Student: The target is a regulatory protein from Streptomyces, with this sequence: MRGKTLSPIMTSPAPPGARADSSPDMDDMLRRTRMDDQRRSQRPALPACVPGLYVQHRDRGFVAHITASEVAFSTVRGLTVSVPMAYGAGQATADTAEWLVSELLGNAVRACGDHVPLVVEVYVTGRSVQVNVHDPAADLLPHRSAVAMDSETAESGRGLGLLDMLAPGWDVVSSPVGKQIRCHIDAK

The starting binder is a nanobody: DVQLVESGGGLVQPGGSLRLSCAASGFTFSTSIMGWFRQAPGKEREFIGAIRGGGGNIFYAISEKGRFTISRDNSKNTLYLQMNSLRPEDTAVYYCAKDRDDGFLNPDWFDYWGQGTLVTVSS

Predicted complex (target, then binder):
Amino acid sequence: MRGKTLSPIMTSPAPPGARADSSPDMDDMLRRTRMDDQRRSQRPALPACVPGLYVQHRDRGFVAHITASEVAFSTVRGLTVSVPMAYGAGQATADTAEWLVSELLGNAVRACGDHVPLVVEVYVTGRSVQVNVHDPAADLLPHRSAVAMDSETAESGRGLGLLDMLAPGWDVVSSPVGKQIRCHIDAK
Amino acid sequence: DVQLVESGGGLVQPGGSLRLSCAASGFTFSTSIMGWFRQAPGKEREFIGAIRGGGGNIFYAISEKGRFTISRDNSKNTLYLQMNSLRPEDTAVYYCAKDRDDGFLNPDWFDYWGQGTLVTVSS
Repeated sequence: MRGKTLSPIMTSPAPPGARADSSPDMDDMLRRTRMDDQRRSQRPALPACVPGLYVQHRDRGFVAHITASEVAFSTVRGLTVSVPMAYGAGQATADTAEWLVSELLGNAVRACGDHVPLVVEVYVTGRSVQVNVHDPAADLLPHRSAVAMDSETAESGRGLGLLDMLAPGWDVVSSPVGKQIRCHIDAK
Repeated sequence: DVQLVESGGGLVQPGGSLRLSCAASGFTFSTSIMGWFRQAPGKEREFIGAIRGGGGNIFYAISEKGRFTISRDNSKNTLYLQMNSLRPEDTAVYYCAKDRDDGFLNPDWFDYWGQGTLVTVSS
């Protein structure tokens, strides 16, 4: 009987007991769901470190130490989408994370110039994404609205910035050499 | 000078649909972040959502997911809000807004606003 069935028969060649060309040694990995070993062996690929772009794994994410440049920014934006998705974040959540990273990096360049040293940390908790960006402009803090939202003269939404819209509850932590802006992006 | 002119409001029955437009001029529309807000009588202005320039990423406030769709046409310098399944509580003046060109993440970043267009949802 000729073949109606194209690719559903992508079955692994051999059952576990007859192993020459089975899926990569999955016997052991299928018996485990532990993050430690699988994360080390199946983590998303990170770029090779070069001057001005040093990216390291962290638990369910990455930390990038960069000197601002077009190449470094393009790389970090791409990782901000691909790495969280590899750890289970949804597309919309990863896209929001990339939007935040792009804006925070741009703001740092406007404040400090093209060679600004930056640290970008992105990781997944559950299906949420955490974005932390450190820059050296300690005195250029994001602001919250100065007008109370329940004031009769205040227009709701006036004074809301994109940071407040994309990552409500964002925070800023001072450091000895700058500040870190911390954004938590819940899955919706 | 920056100008934002909303249109497309009017009276509509519950369950109906409207498409609002915002004609923009005086700035580089294609790269600007644009937003929609509304203000119901006696209420504070409410954020509906924002759309990124270039890539078209869209962020919606939680309460209006699925009924409202934001889009833009960069060739016509026009922002849109498609509203479906309208309810009486959607009655409001609807505003489009532009954030600052430099990508500021500051509470005052929606600096320019249209005059608004009234949407009334009533049987």

Where do they meet?

Tutor: On a surface of helices and loops. Binder Ile33 in CDR1 and Arg52 and Asn57 in CDR2 surround target Trp99. Binder Phe47, Phe59 and Phe110 gather around target Met165, while CDR3 runs along the target loop containing Gly159, Leu160 and Gly161. Numbering is sequential along each chain, with no antibody scheme. Nothing here is measured in a lab: structures are predicted, and each effect is judged from the computed interface.

Student: With the starting design as the baseline, what does the CDR3 swap F104Y do?

Tutor: Computed binding is about level, so the baseline stays. Binder Phe104 only grazes target Asn107 and Arg110. Tyrosine lies against target Leu104, Asn107, Pro142, Leu163 and Ile181, and forms a backbone hydrogen bond with His143. These extra contacts bring no evident advantage.

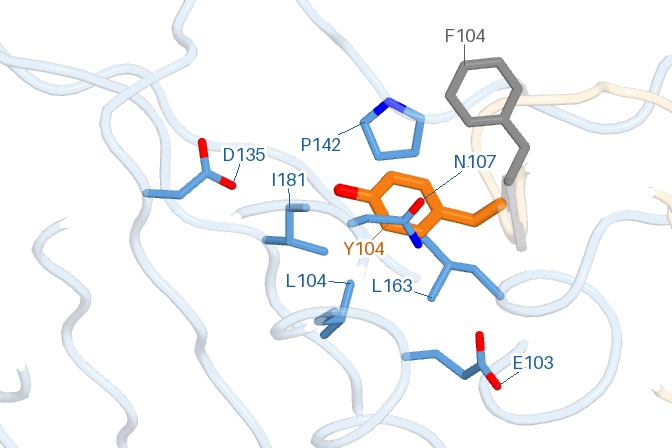
F104Y, with the old side chain gray, the new one orange, and target residues including Leu104, Asn107, Pro142 and Leu163 blue. Here and below, any dashes link polar atoms that lie close in one sampled model; the discussion ignores those that don't recur across predictions.

Student: And N106S, in the same loop?

Tutor: Predicted binding is essentially unchanged, and the swap is not kept. Serine, like asparagine, only brushes target Leu160 and Gly161. Elsewhere, binder Arg45 gains a hydrogen bond to the backbone of target Glu155, and binder Phe59 meets target Trp99, without net benefit.

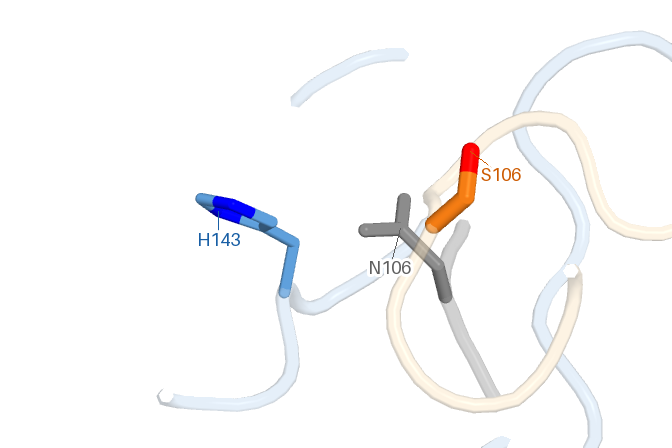
N106S beside target His143.

Student: What about N106H?

Tutor: It is expected to leave affinity about the same, so Asn106 stays. Histidine makes only glancing contact with target His143 and Gly161. These polar side chains seem too loosely engaged for their differences to matter.

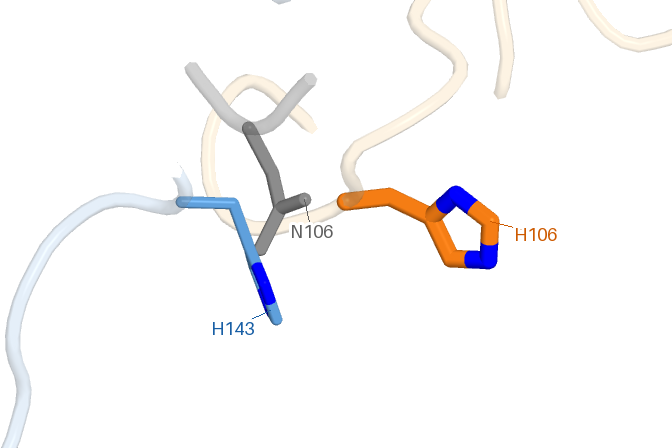
N106H beside target His143.

Student: How does I51G in CDR2 fare?

Tutor: Computed binding goes down sharply, and the candidate is dropped. Binder Ile51 hardly reaches target Trp99, and the glycine variant has no reliable placement on the target. Removing the side chain may loosen the nanobody's own packing beneath CDR2.

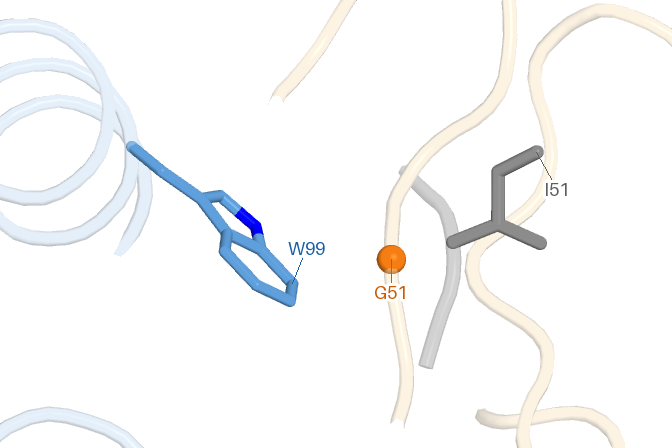
I51G near target Trp99.

Student: What happens next door with R52E?

Tutor: There is a large predicted loss. In the baseline, binder Arg52 forms a salt bridge with target Glu98, rests against Trp99 and hydrogen-bonds to Ser102. The candidate's binding geometry is uncertain, but glutamate would plausibly replace attraction to Glu98 with repulsion.

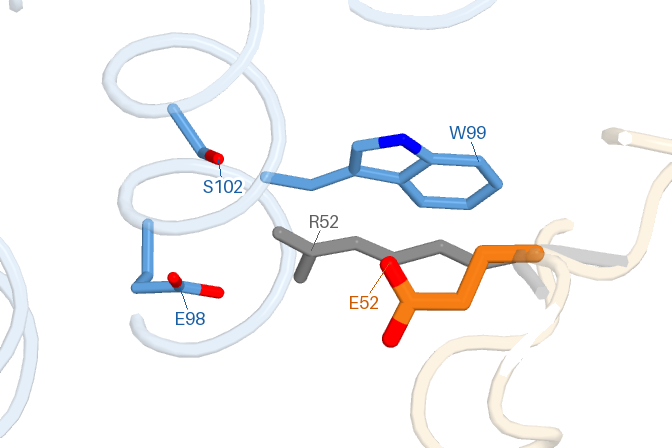
R52E laid onto the baseline pose, with target Glu98, Trp99 and Ser102.

Student: And the shorter acid, R52D?

Tutor: Predicted binding is again far weaker, with no dependable arrangement to inspect. Aspartate brings the same negative charge toward target Glu98, and probably has too little reach to cover Trp99 or meet Ser102.

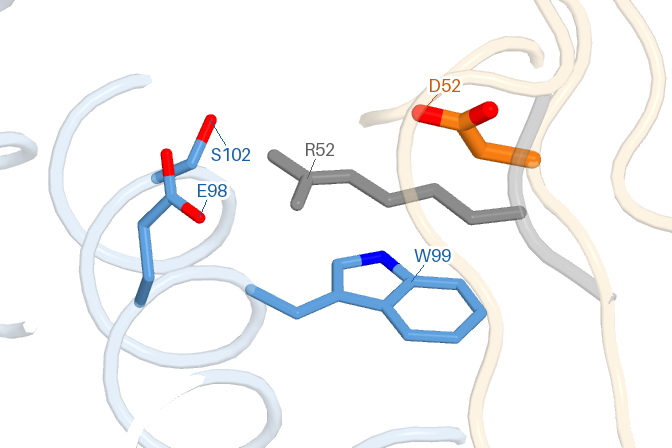
R52D with target Glu98, Trp99 and Ser102.

Student: What does an aromatic ring do there, in R52Y?

Tutor: It is predicted to destabilize the complex greatly. Tyrosine could in principle stack on target Trp99, but no trustworthy pose emerges. Since it is neutral, repulsion cannot account for every loss at this position.

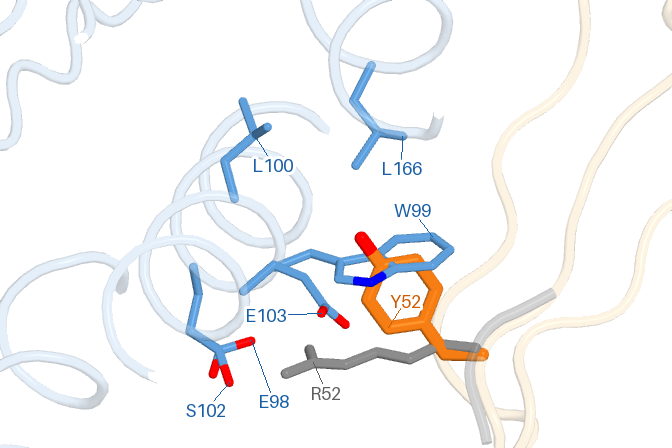
R52Y laid onto the baseline pose, with target residues including Glu98, Trp99 and Ser102.

Student: How about R52H?

Tutor: Computed binding drops steeply, and the contacts cannot be assigned with confidence. Histidine is shorter than arginine and mostly uncharged at neutral pH, so it probably cannot span target Glu98, Trp99 and Ser102 in the same way. Arg52 stays.

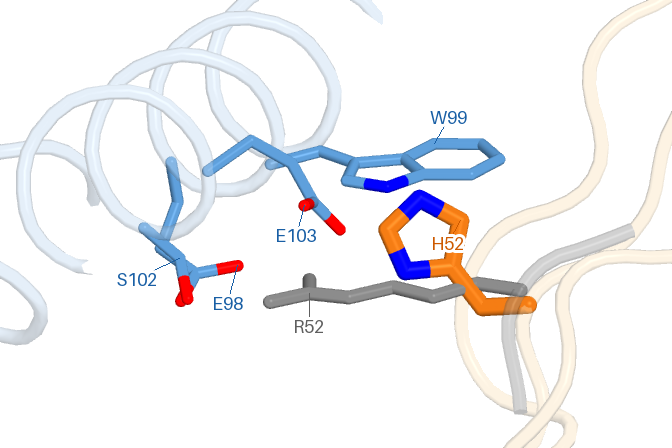
R52H laid onto the baseline pose, with target Glu98, Trp99, Ser102 and Glu103.

Student: Over in CDR1, what does I33F do?

Tutor: It is expected to reduce affinity. Binder Ile33 sits against target Trp99, whereas the phenylalanine candidate cannot be placed reliably. A bulky ring may crowd the space around that tryptophan.

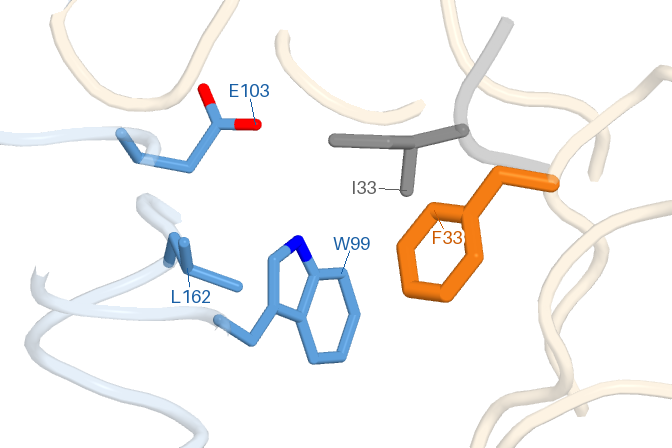
I33F with target Trp99, Glu103 and Leu162.

Student: And I33R?

Tutor: Predicted binding is weaker, so the baseline holds. With the pose unresolved, nothing shows what replaces isoleucine's contact with target Trp99. Arginine might seem a match for nearby target Glu103, but it too may be oversized here.

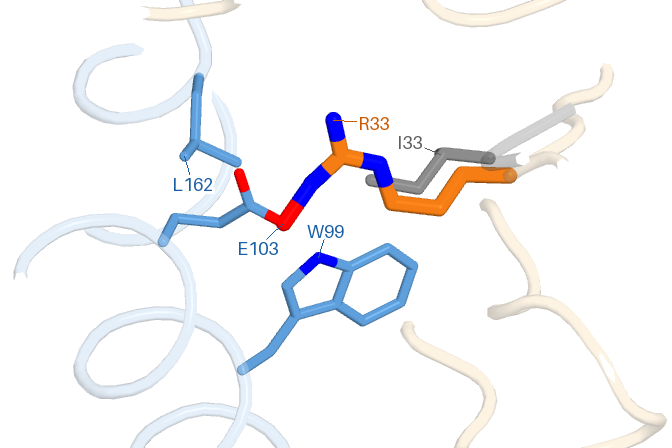
I33R with target Trp99, Glu103 and Leu162.

Student: Back in CDR2, what comes of R52L?

Tutor: A large predicted loss, with no convincing pose, and the swap is discarded. Leucine offers hydrocarbon surface for target Trp99 but nothing polar for Glu98 or Ser102. Taken together, the replacements suggest that this baseline depends on arginine's combination of length, charge and hydrogen bonding.

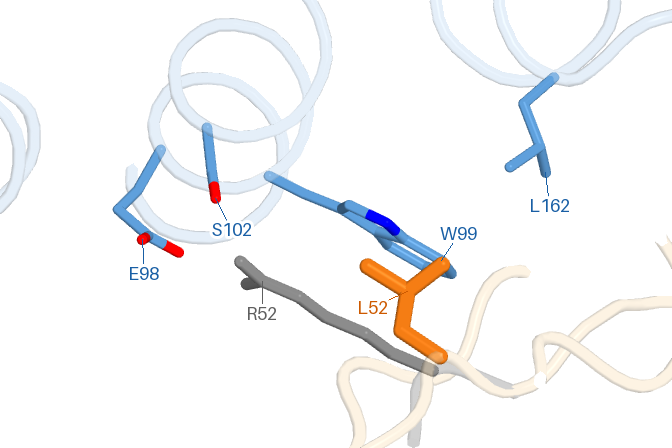
R52L laid onto the baseline pose, with target Glu98, Trp99, Ser102 and Leu162.

Student: What about I33N?

Tutor: Computed binding goes up, and this candidate becomes the baseline. Binder Asn33 keeps isoleucine's contact with target Trp99, while binder Asn57 gains a hydrogen bond to target Asp95. A compact polar residue may suit this tryptophan's acidic surroundings and let CDR2 settle, where the larger phenylalanine and arginine would interfere.

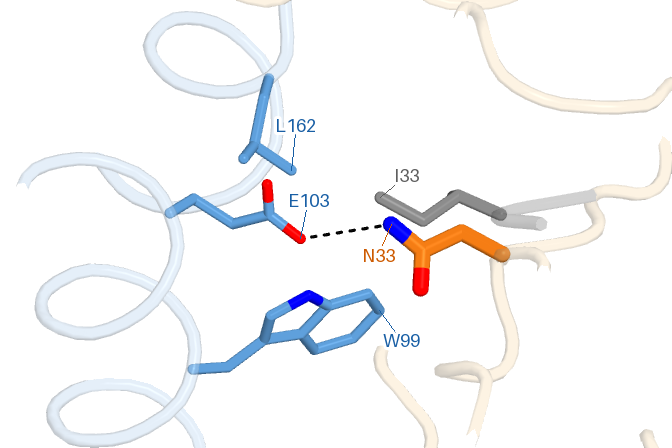
I33N with target Trp99, Glu103 and Leu162.

Student: On that baseline, what does the CDR2 swap F59Y do?

Tutor: It is predicted to destabilize the complex, so Phe59 stays. Phenylalanine nestles against target Thr96, Met165 and Leu166. Tyrosine keeps the latter two, reaches target Lys188 and hydrogen-bonds to the Met165 backbone, but loses Thr96. The new bond may not repay the cost of taking a hydroxyl out of water and into a largely nonpolar patch.

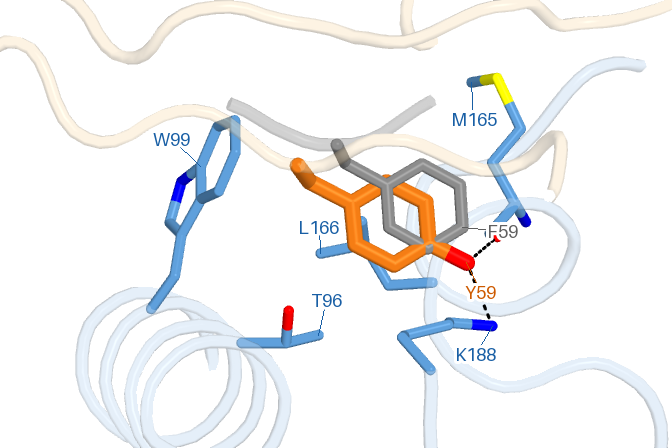
F59Y with target Thr96, Trp99, Met165, Leu166 and Lys188.

Student: How does N106F compare?

Tutor: It gives a predicted gain and joins I33N in the baseline. Local contacts don't explain this, since both side chains merely skim target His143 and Gly161.

Changes elsewhere are mixed. Binder Phe47 gains a backbone hydrogen bond with target Glu155, but binder Arg52 loses its salt bridge to target Glu98, and binder Asn57 its bond to target Asp95. Like charges also draw close: binder Glu46 to target Glu155, and binder Arg52 to target Arg77.

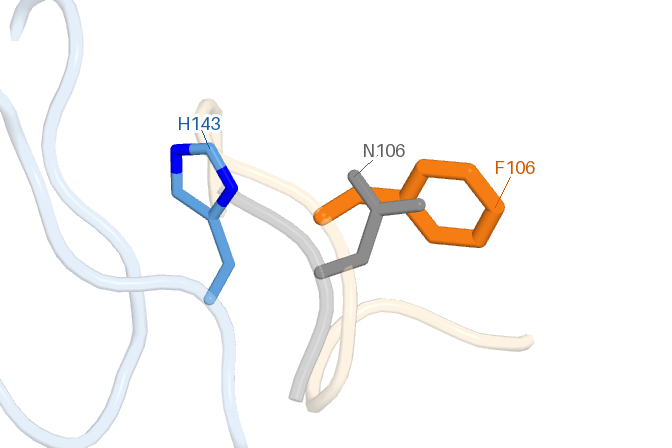
N106F beside target His143.

Student: What is the effect of I51F?

Tutor: Predicted binding is much weaker, and Ile51 is retained. Isoleucine still has only marginal contact with target Trp99, and the candidate has no well-defined pose. With both glycine and phenylalanine faring badly, I infer that this position needs a particular size and shape to support CDR2.

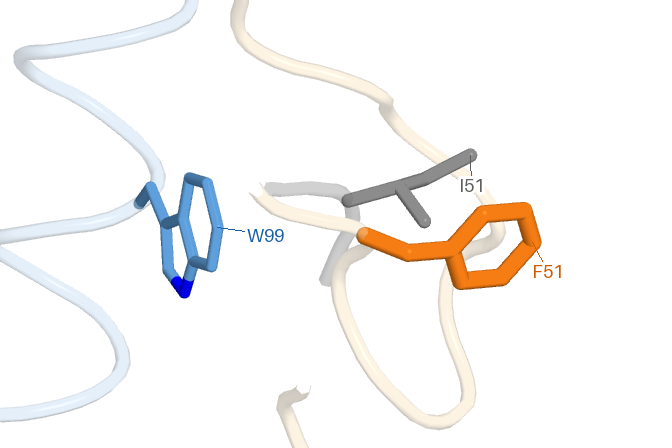
I51F near target Trp99.

Student: What does F104Y do on the I33N+N106F baseline?

Tutor: Here it is expected to enhance affinity, and it is carried forward. Binder Phe104 contacts target Glu103, Leu104, Asn107, Pro142 and Leu163, whereas Tyr104 leans on target Leu140 in a shifted pose. Binder Arg45 now meets target Ser156, binder Leu105 meets target Asn107, and binder Arg52 regains its bridge to target Glu98.

Binder Glu46 moves away from target Glu155, though binder Phe47 loses its bond to that residue and binder Glu44 loses a salt bridge with target Arg158. The benefit may come from the overall repositioning. The same swap is neutral in the starting design, so its value depends on the surrounding sequence.

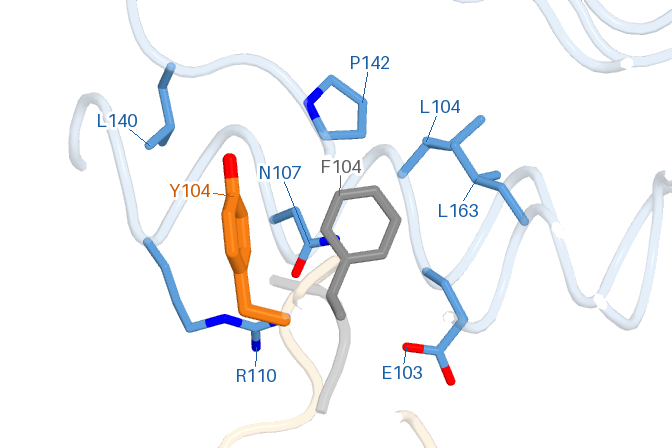
F104Y with target residues including Glu103, Asn107, Leu140, Pro142 and Leu163.

Student: And P107Y, also in CDR3?

Tutor: Predicted binding is stronger, making this the baseline. Binder Pro107 rests on target His143 and has backbone hydrogen bonds with Leu160 and Gly161, while tyrosine only brushes target Gly159, Leu160 and Gly161. Elsewhere, binder Asn57 bonds to the backbone of target Asp95, and both it and binder Phe59 gain contact with target Trp99. Binder Arg52 loses its salt bridge again. Removing proline's backbone constraint may let the loops settle differently, so the tyrosine ring itself may not be responsible.

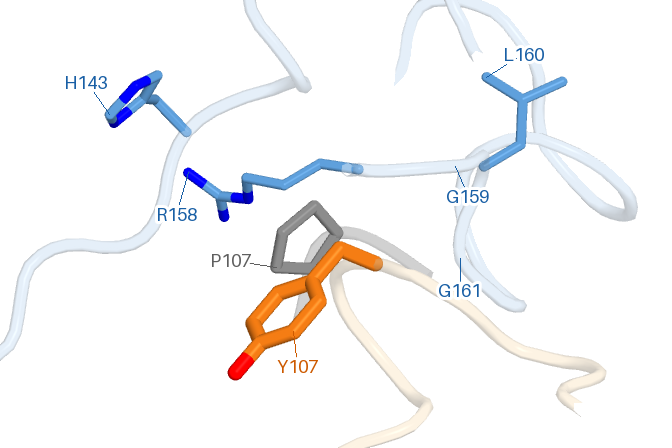
P107Y with target His143, Arg158, Gly159, Leu160 and Gly161.

Student: Which design comes out best overall?

Tutor: I33N+F104Y+N106F+P107Y, with far stronger predicted binding than the start and a confidently modelled interface. Its sequence is: DVQLVESGGGLVQPGGSLRLSCAASGFTFSTSNMGWFRQAPGKEREFIGAIRGGGGNIFYAISEKGRFTISRDNSKNTLYLQMNSLRPEDTAVYYCAKDRDDGYLFYDWFDYWGQGTLVTVSS

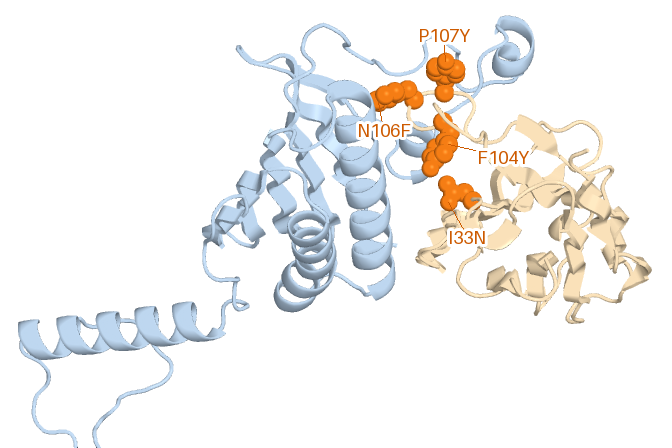
The whole final complex, with the target pale blue, the binder pale orange and side chains that differ from the start as orange spheres.

Student: So what does this target want from a binder?

Tutor: The predictions favor enclosing target Trp99, using binder Asn33, Arg52, Asn57, Phe59 and Trp109. Position 33 does best with compact, polar asparagine, and Asn57 adds hydrogen bonds to target Glu98 and the Asp95 backbone. Arginine beats every alternative tried at 52, although its final contact is with Trp99, so the salt bridge is probably only part of its value. Alongside, target Met165 is covered by binder aromatics: Phe37, Phe47, Phe59, Trp109 and Phe110.

In CDR3, they favor hydrophobic packing combined with backbone pairing. In the final model, binder Tyr104 hydrogen-bonds to target Glu103, and binder Phe106 now lies against target Asn107, Pro142, Leu163, Trp170 and Ile181. Binder Tyr104, Leu105, Asp108 and Trp109 make backbone hydrogen bonds along the target stretch from Gly159 to Leu163. Tyrosine is preferred to proline at binder position 107.

The predictions argue against replacing binder Arg52, putting glycine or phenylalanine in place of Ile51, adding bulk at 33, or adding a hydroxyl to Phe59.